# Editing a minibinder against chorismate pyruvate lyase UbiC

The target was chorismate pyruvate lyase UbiC from Gallaecimonas.

Target sequence: MWSDWQWMSTAQVPALTALERDWLLGQGSMTARLKSRSTQFRVQLLGVDDLSLSPHQAQWLGLPTDVTERTVLLLADEAPCIFAKSLWAGPGHPFSGLGEQPLGEKLFDGDQWRRGGIQIAKVRAAELGLDFPDTSLWARCSAFKAEGKPPVWVMEAFLPPIYRLDTL

Starting minibinder: SYAIYRKMSLEELEEVYEELKRILRRLKRELKEAKEAGDEEATRIVSEAFSAVSRLLDKVVAVMHQKEEQLEEQQ

Predicted complex (target, then binder):
């Protein structure tokens, strides 16, 4: 479970390249940013899973034990850039019917959702369950909060193509 | 798989990367032209080629990342 990774505050993260810092610490919508860097942007739905969190995981996330996790790839001109997991209280959450619609459009539309602090982790690619070389990837997570609602968590693992996004 | 690319040097991988990018730029132009002409068969063929070359590029980039990490760890 990605919530068990070794998350660091932005003050604790080791030196990042300028390019890594620009992507990892960016405060705006990842969807909007990838759209601006591509001719075609696409969300590929990999799964929607109902999970039971441990008490420790639930406490760390500020969520009930019964949650829903949505897993997607974000693609810029068919290059996979972000492997993302979103987590919210289940069942029956308003986001449950999202399908392949970008979650960022829901979270950044209007002023209802406020993004909490960004946390950073360096993870082995094997943790993502993707067919990928044995290497490390940067990941970030943050909670989005709205008054009177449980948080929605977003974890984003940054895949190598993101650092080479140039117009073709 | 990644095996063929793992045998290459970073210099060799950079050459493959640049060649695949040139191919993708050409295919992107051809795709735009096919769509503007309303040529559905050409659109399908070029789109399939673009996707196939994109998948090769993704593998190259992933192995380049792995090798760059290995070099940093060795110093």
């Amino acid at each position: 479970m990605w919530s068990d990774w070794q998350w660091m505050s932005t003050a604790q993260v080791p030196a990042l390249t300028a390019l890594e810092r620009d992507w990892l610490l960016g405060q705006g919508s990842m969807t909007a940013r990838l759209k601006s860097r591509s001719t075609q942007f696409r969300v590929q739905l990999l799964g929607v899973d109902d999970l039971s969190l441990s008490p420790h995981q639930a406490q760390w996330l500020g969520l009930p034990t019964d949650v829903t996790e949505r897993t997607v790839l974000l693609l810029a001109d068919e290059a996979p850039c972000i492997f993302a997991k979103s987590l919210w209280a289940g069942p029956g959450h308003p986001f449950s019917g999202l399908g392949e619609q970008p979650l960022g459009e829901k979270l950044f539309d209007g002023d209802q959702w406020r993004r909490g602090g960004i946390q950073i982790a360096k993870v082995r690619a094997a943790e993502l369950g993707l067919d990928f070389p044995d290497t490390s990837l940067w990941a970030r997570c943050s909670a989005f909060k709205a008054e009177g609602k449980p948080p929605v968590w977003v974890m984003e693992a940054f895949l190598p193509p993101i650092y080479r996004l140039d117009t073709l | 798989s990644y095996a063929i690319y793992r045998k290459m040097s970073l210099e060799e991988l950079e050459e493959v990367y640049e060649e695949l990018k040139r191919i993708l730029r050409r295919l992107k132009r051809e795709l735009k032209e096919a769509k503007e002409a309303g040529d559905e068969e050409a659109t399908r063929i070029v789109s399939e080629a673009f996707s196939a070359v994109s998948r090769l590029l993704d593998k190259v980039v992933a192995v380049m990342h792995q090798k760059e990490e290995q070099l940093e760890e060795q110093q």

All structures and effects on binding described here were computed, not measured.

## Step 1: Leu24 to Lys, His65 to Phe

Binder Leu24 grazed target Leu168, while His65 lay against target Thr135 and Pro160 and hydrogen-bonded to the Ser136 backbone. Predicted binding was sharply reduced. Lys24 formed a salt bridge with target Asp77, and Phe65 added contact with Tyr163 but lost the hydrogen bond. That loss, or the new charge at 24, may have outweighed the gains.

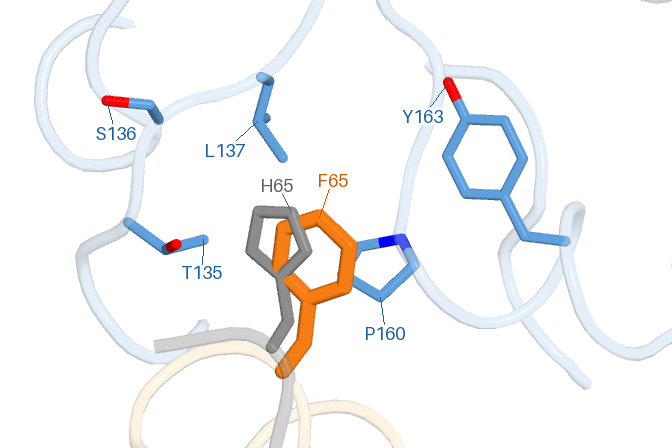
His65 to Phe near target Thr135, Pro160 and Tyr163, with the old side chain gray, the new one orange and target residues blue. Only one of the repeated predictions is pictured each time, with dashes for its possible hydrogen bonds; the text counts only contacts that most of the models share.

## Step 2: Lys21 to Asn, Phe50 to Ile

In the starting design, still the current lead, Lys21 rested on target Leu168 and Phe50 brushed Asp77. The variant was a much poorer predicted binder and could not be placed reliably. Both replacements shortened a side chain, possibly withdrawing support from the target surface.

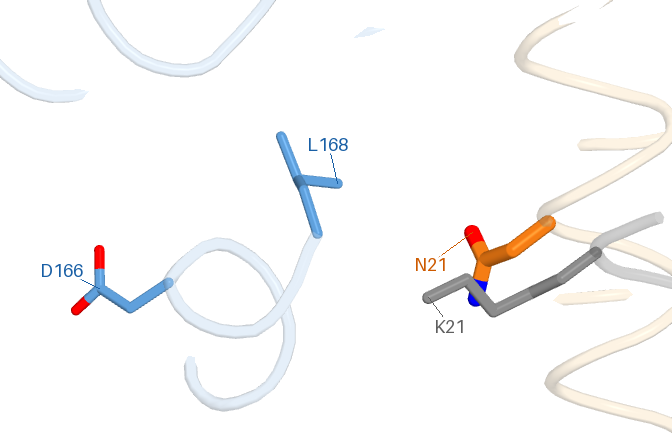
Lys21 to Asn beside target Asp166 and Leu168.

## Step 3: Val61 to Ser, Met64 to Gln

Binder Val61 nestled against target Pro160, Pro161 and Arg164, which Met64 also touched lightly. These replacements were expected to hurt greatly, and no dependable binding arrangement emerged. Polar serine probably suited the nonpolar proline rings poorly, though Gln64 may have contributed.

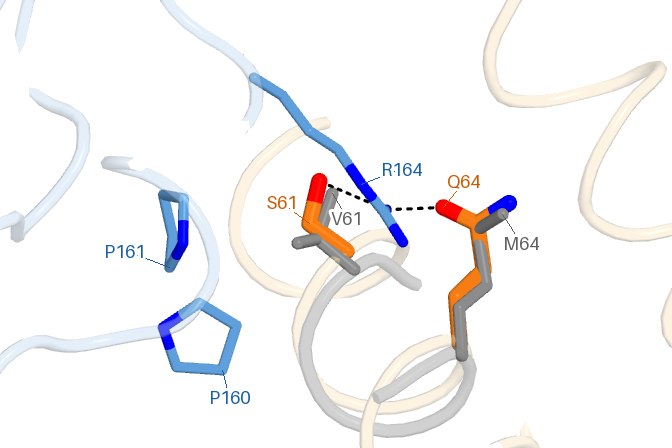
Val61 to Ser and Met64 to Gln near target Pro160, Pro161 and Arg164.

## Step 4: Arg25 to Gly, Glu69 to Asp

Binder Arg25 just reached target Leu168. Glu69 formed a salt bridge with target Arg124 and hydrogen bonds with Thr135 and Ser136. The pair was predicted to destabilize the complex severely. Gly25 made no lasting contact, and Asp69 paired with target Lys122 and Arg124 but lost Thr135. The binder shifted, and its Tyr2 left target Asp131 and Phe132. Aspartate's shorter reach, or glycine loosening the second helix, could have been responsible.

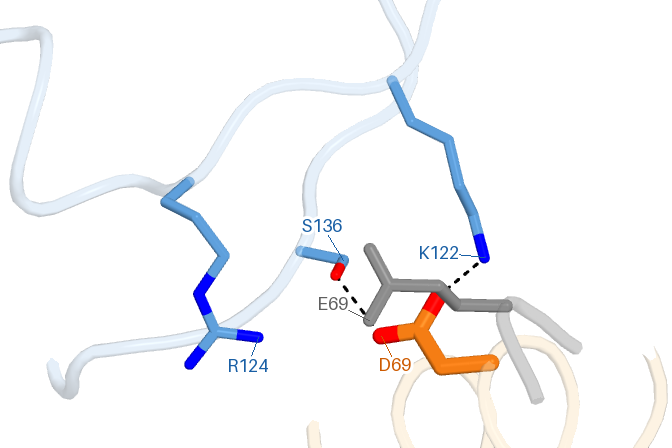
Glu69 to Asp near target Lys122, Arg124 and Ser136, with the old binder laid onto the new pose.

## Step 5: Lys28 to Glu, Gln66 to Ala

Binder Lys28 hydrogen-bonded to target Thr39, while Gln66 touched Pro133 and Thr135 and bonded to the Asp134 backbone. The result was expected to be a far weaker binder, with an uncertain position on the target. Removing two hydrogen-bond donors from separate target loops was a plausible cause.

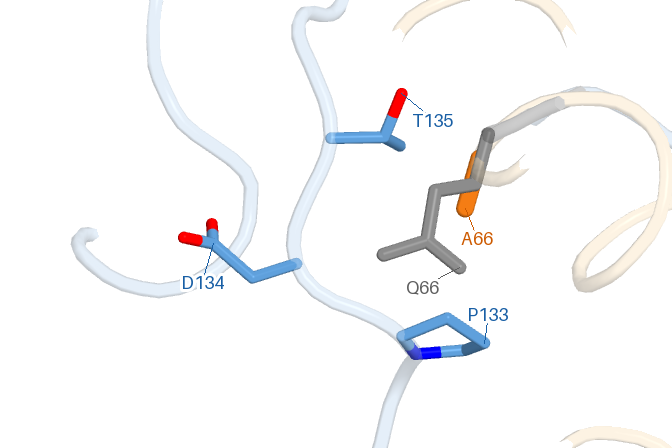
Gln66 to Ala beside target Pro133, Asp134 and Thr135.

## Step 6: Glu69 to Asn

Binder Glu69, which linked target Arg124, Thr135 and Ser136, was now replaced alone. Predicted binding fell steeply. Asn69 kept hydrogen bonds to Thr135 and the Ser136 backbone but lost the salt bridge and close packing, and binder Glu73 paired with Arg124 instead. Together with step 4, this suggested that the site needed glutamate's length and probably its charge.

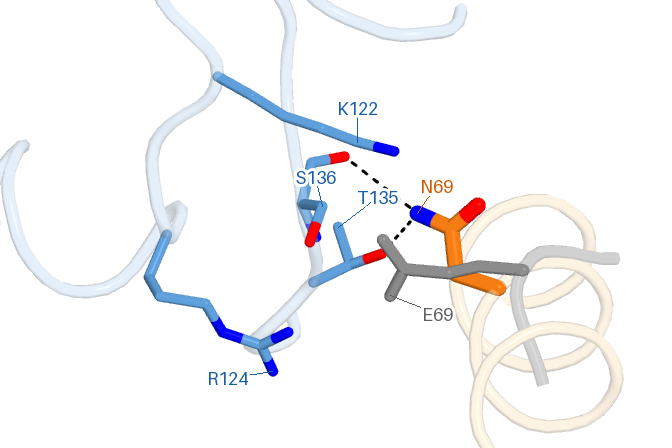
Glu69 to Asn among target Lys122, Arg124, Thr135 and Ser136.

## Step 7: Tyr2 to His, Lys28 to Ala

Binder Tyr2 covered target Asp131, Phe132 and Pro133 and hydrogen-bonded to the Asp131 backbone, while Lys28 held Thr39. This combination was a much poorer predicted binder, lacking a trustworthy placement. Histidine's smaller ring may have covered the loop less well, and alanine could not supply lysine's hydrogen bond.

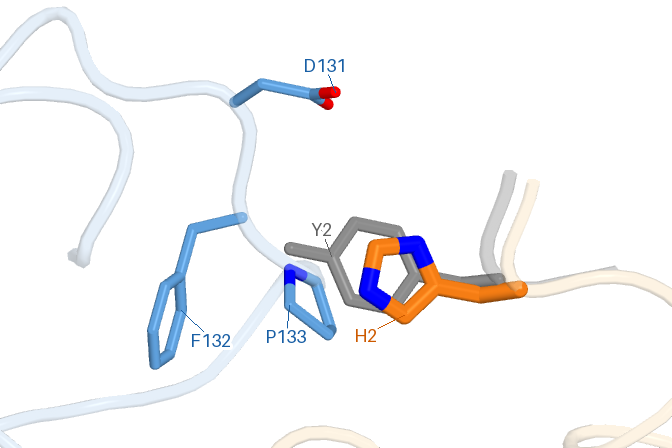
Tyr2 to His near target Asp131, Phe132 and Pro133, with the variant laid onto the earlier design's pose.

## Step 8: Ser54 to Glu, Val63 to Ile

Binder Ser54 skimmed target Asp77 and Glu78, and Val63 had marginal contact with Pro133. The replacements were expected to hurt badly and left the binder's location unresolved. A larger, negative side chain beside two target acids could have caused crowding and repulsion, although Ile63 was not tested separately.

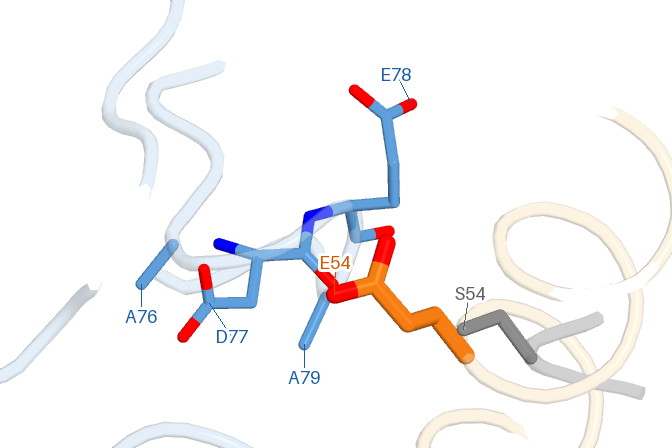
Ser54 to Glu beside target Asp77 and Glu78, with the variant laid onto the earlier design's pose.

## Step 9: Ser54 to Met

Binder Ser54, at the edge of target Asp77 and Glu78, next became an uncharged residue. Predicted binding was greatly reduced. Met54 reached target Asp77 and Leu168, and nearby binder residues added contacts with Glu78 and Ala79, so the contacts did not explain the decline. Both replacements at 54 were bulkier than serine, hinting at a size limit.

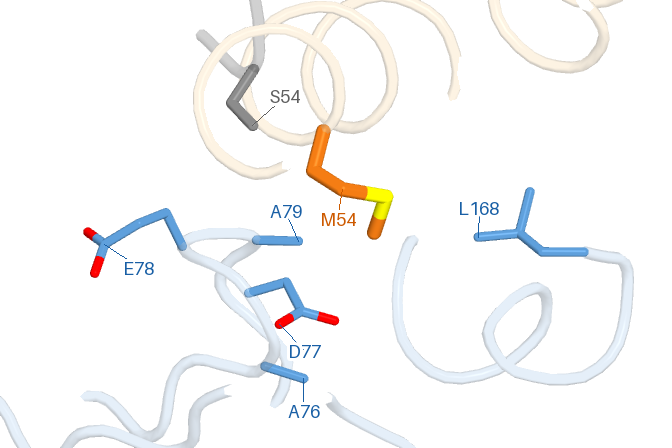
Ser54 to Met near target Asp77, Glu78, Ala79 and Leu168.

## Step 10: Arg6 to Gln, Leu24 to Phe

Binder Arg6 had no consistent target contact, and Leu24 only grazed target Leu168. This variant was a better predicted binder and became the current lead, carrying both replacements forward. Phe24 settled against Leu168, while Gln6 brushed Pro133. Fuller hydrophobic contact at 24 was a likely reason, though the two effects were not separated.

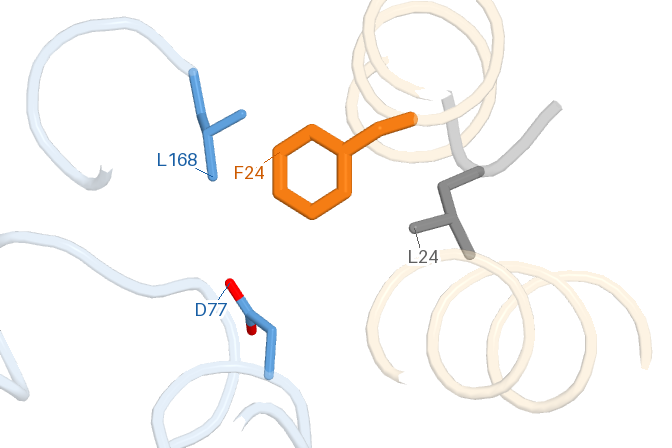
Leu24 to Phe near target Asp77 and Leu168.

## Step 11: Lys21 to Ile, Val63 to Tyr

In the current lead, Lys21 leaned on target Leu168 and Val63 lightly met Pro133. The pair was predicted to destabilize the complex strongly, and no convincing arrangement was found. As in steps 2 and 8, lost reach at 21 or added bulk at 63 could have mattered.

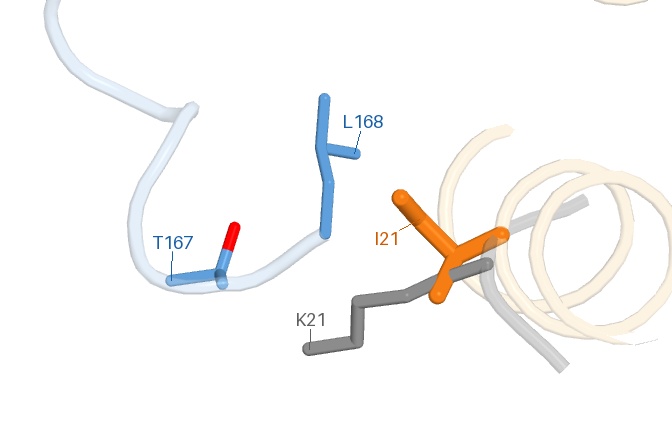
Lys21 to Ile beside target Thr167 and Leu168.

## Step 12: Ser51 to Leu

Binder Ser51 sat against target Glu78. Predicted binding was improved, and Leu51 joined the current lead. It spanned target Asp77 and Glu78, and binder Arg55 gained a salt bridge with Glu78, although Tyr2 lost its contact with Asp131. Leucine probably covered the nonpolar portions of the acidic side chains while leaving their charged tips free.

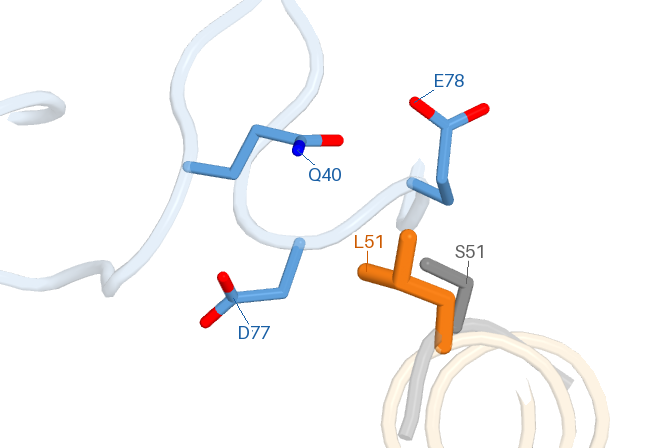
Ser51 to Leu near target Gln40, Asp77 and Glu78.

## Step 13: Tyr2 to Met, Phe50 to Asn

Binder Tyr2 lay on target Phe132 and Pro133, and Phe50 by now rested on Thr39 and Asp77. The variant was expected to be a much weaker binder and had no reliable docking position. Losing two broad aromatic surfaces likely mattered, consistent with steps 2 and 7, though neither position was ever changed alone.

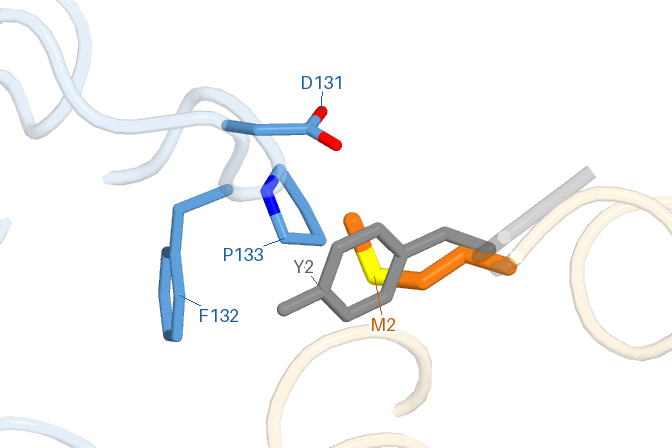
Tyr2 to Met near target Asp131, Phe132 and Pro133, with the variant laid onto the earlier design's pose.

## Step 14: Asp58 to Ala, Ala62 to Phe

Binder Asp58 touched target Ala79, Pro80 and Pro161, while Ala62 met Phe132 and Pro133. Together the replacements were predicted to stabilize the complex, and both entered the current lead. Phe62 kept alanine's partners and extended to target Thr135, Leu159 and Pro160. Ala58 retained Ala79 and Pro161, while binder Gln66 lost Pro133. Filling a largely hydrophobic hollow and removing a charge from nonpolar surroundings could each have helped.

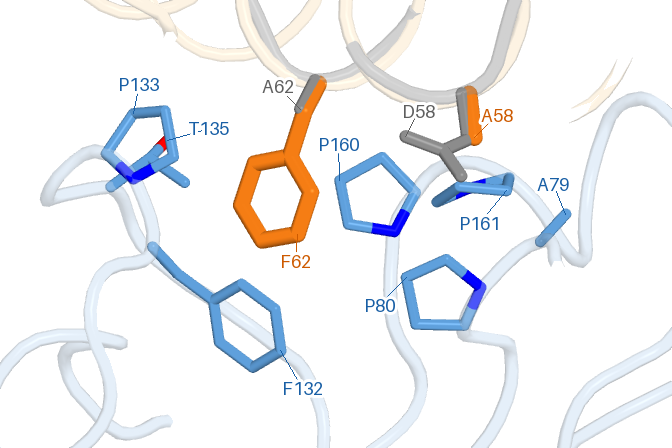
Asp58 to Ala and Ala62 to Phe among target Ala79, Phe132, Pro133, Pro160 and Pro161.

## Step 15: Arg25 to Ala, Glu73 to Asp

Binder Arg25 now hydrogen-bonded to the backbone of target Thr167, and Glu73 was in faint contact with Arg124. Predicted binding was essentially unchanged, so the current lead stayed. Neither new residue held a target contact, but binder Lys21 picked up a bond to the Thr167 backbone, perhaps compensating.

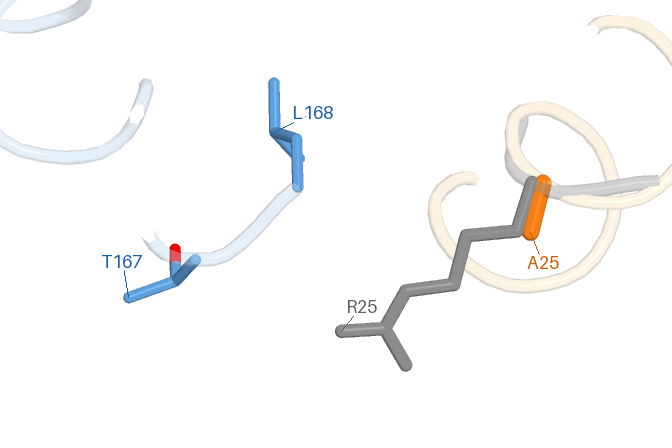
Arg25 to Ala near target Thr167 and Leu168.

## Step 16: Leu31 to Arg, Glu73 to Ala

Binder Leu31 and Glu73 made only glancing contact with target Thr39 and Arg124, respectively. The replacements were expected neither to help nor to hurt appreciably and were not kept. Arg31 leaned on Thr39, while Ala73 made no persistent contact. Both positions appeared peripheral.

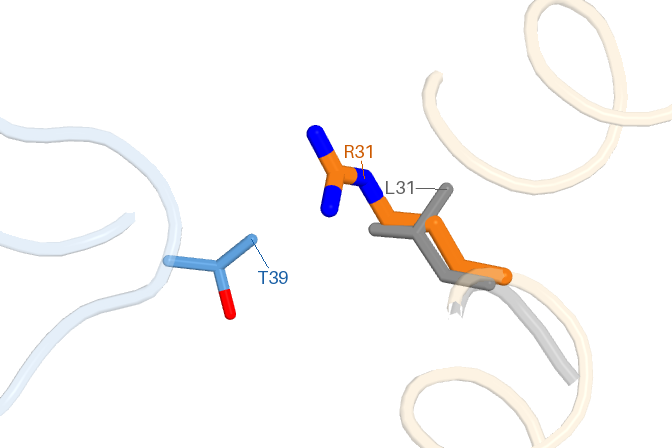
Leu31 to Arg beside target Thr39.

## What the predictions favored

The best design came from step 14 and carried Gln6, Phe24, Leu51, Ala58 and Phe62. It was a far better predicted binder than the start, with a confidently modelled interface.

Final minibinder: SYAIYQKMSLEELEEVYEELKRIFRRLKRELKEAKEAGDEEATRIVSEAFLAVSRLLAKVVFVMHQKEEQLEEQQ

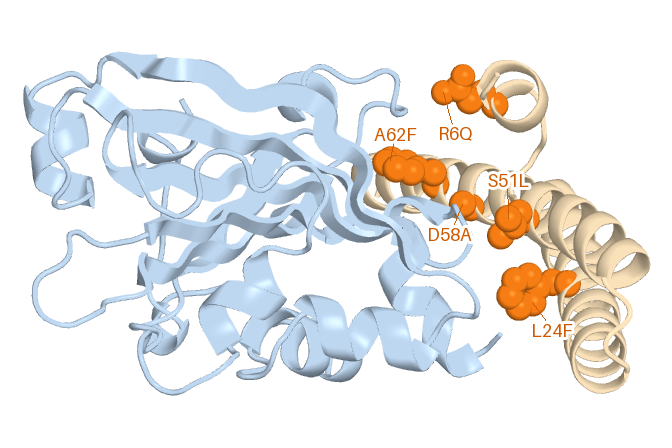
The whole final complex, with the target pale blue, the binder pale orange and side chains differing from the start as orange spheres.

The binder's third helix carried most of the interface. The predictions favored nonpolar Ala58, Val61 and Phe62 against the target surface formed by Ala79, Phe132, Pro133, Leu159, Pro160 and Pro161. Beside them, they favored His65 and hydrogen-bonding Gln66 near target Thr135, and a long acid, Glu69, bridging Arg124, Thr135 and Ser136.

At target Asp77 and Glu78, the preferred arrangement was aromatic Phe50, hydrophobic Leu51, small Ser54 and positive Arg55. Elsewhere, binder Tyr2 covered target Phe132 and Pro133, while Lys21 and Phe24 covered Leu168. The evidence was most direct for 51, 54 and 69, the only positions changed alone.

The predictions argued against enlarging 54 or shortening and neutralizing 69. More tentatively, they disfavored losing the large rings at 2 and 50, replacing Lys21 or Lys28, making 61 polar or enlarging 63. Positions 31 and 73 seemed tolerant, as did 25 to alanine.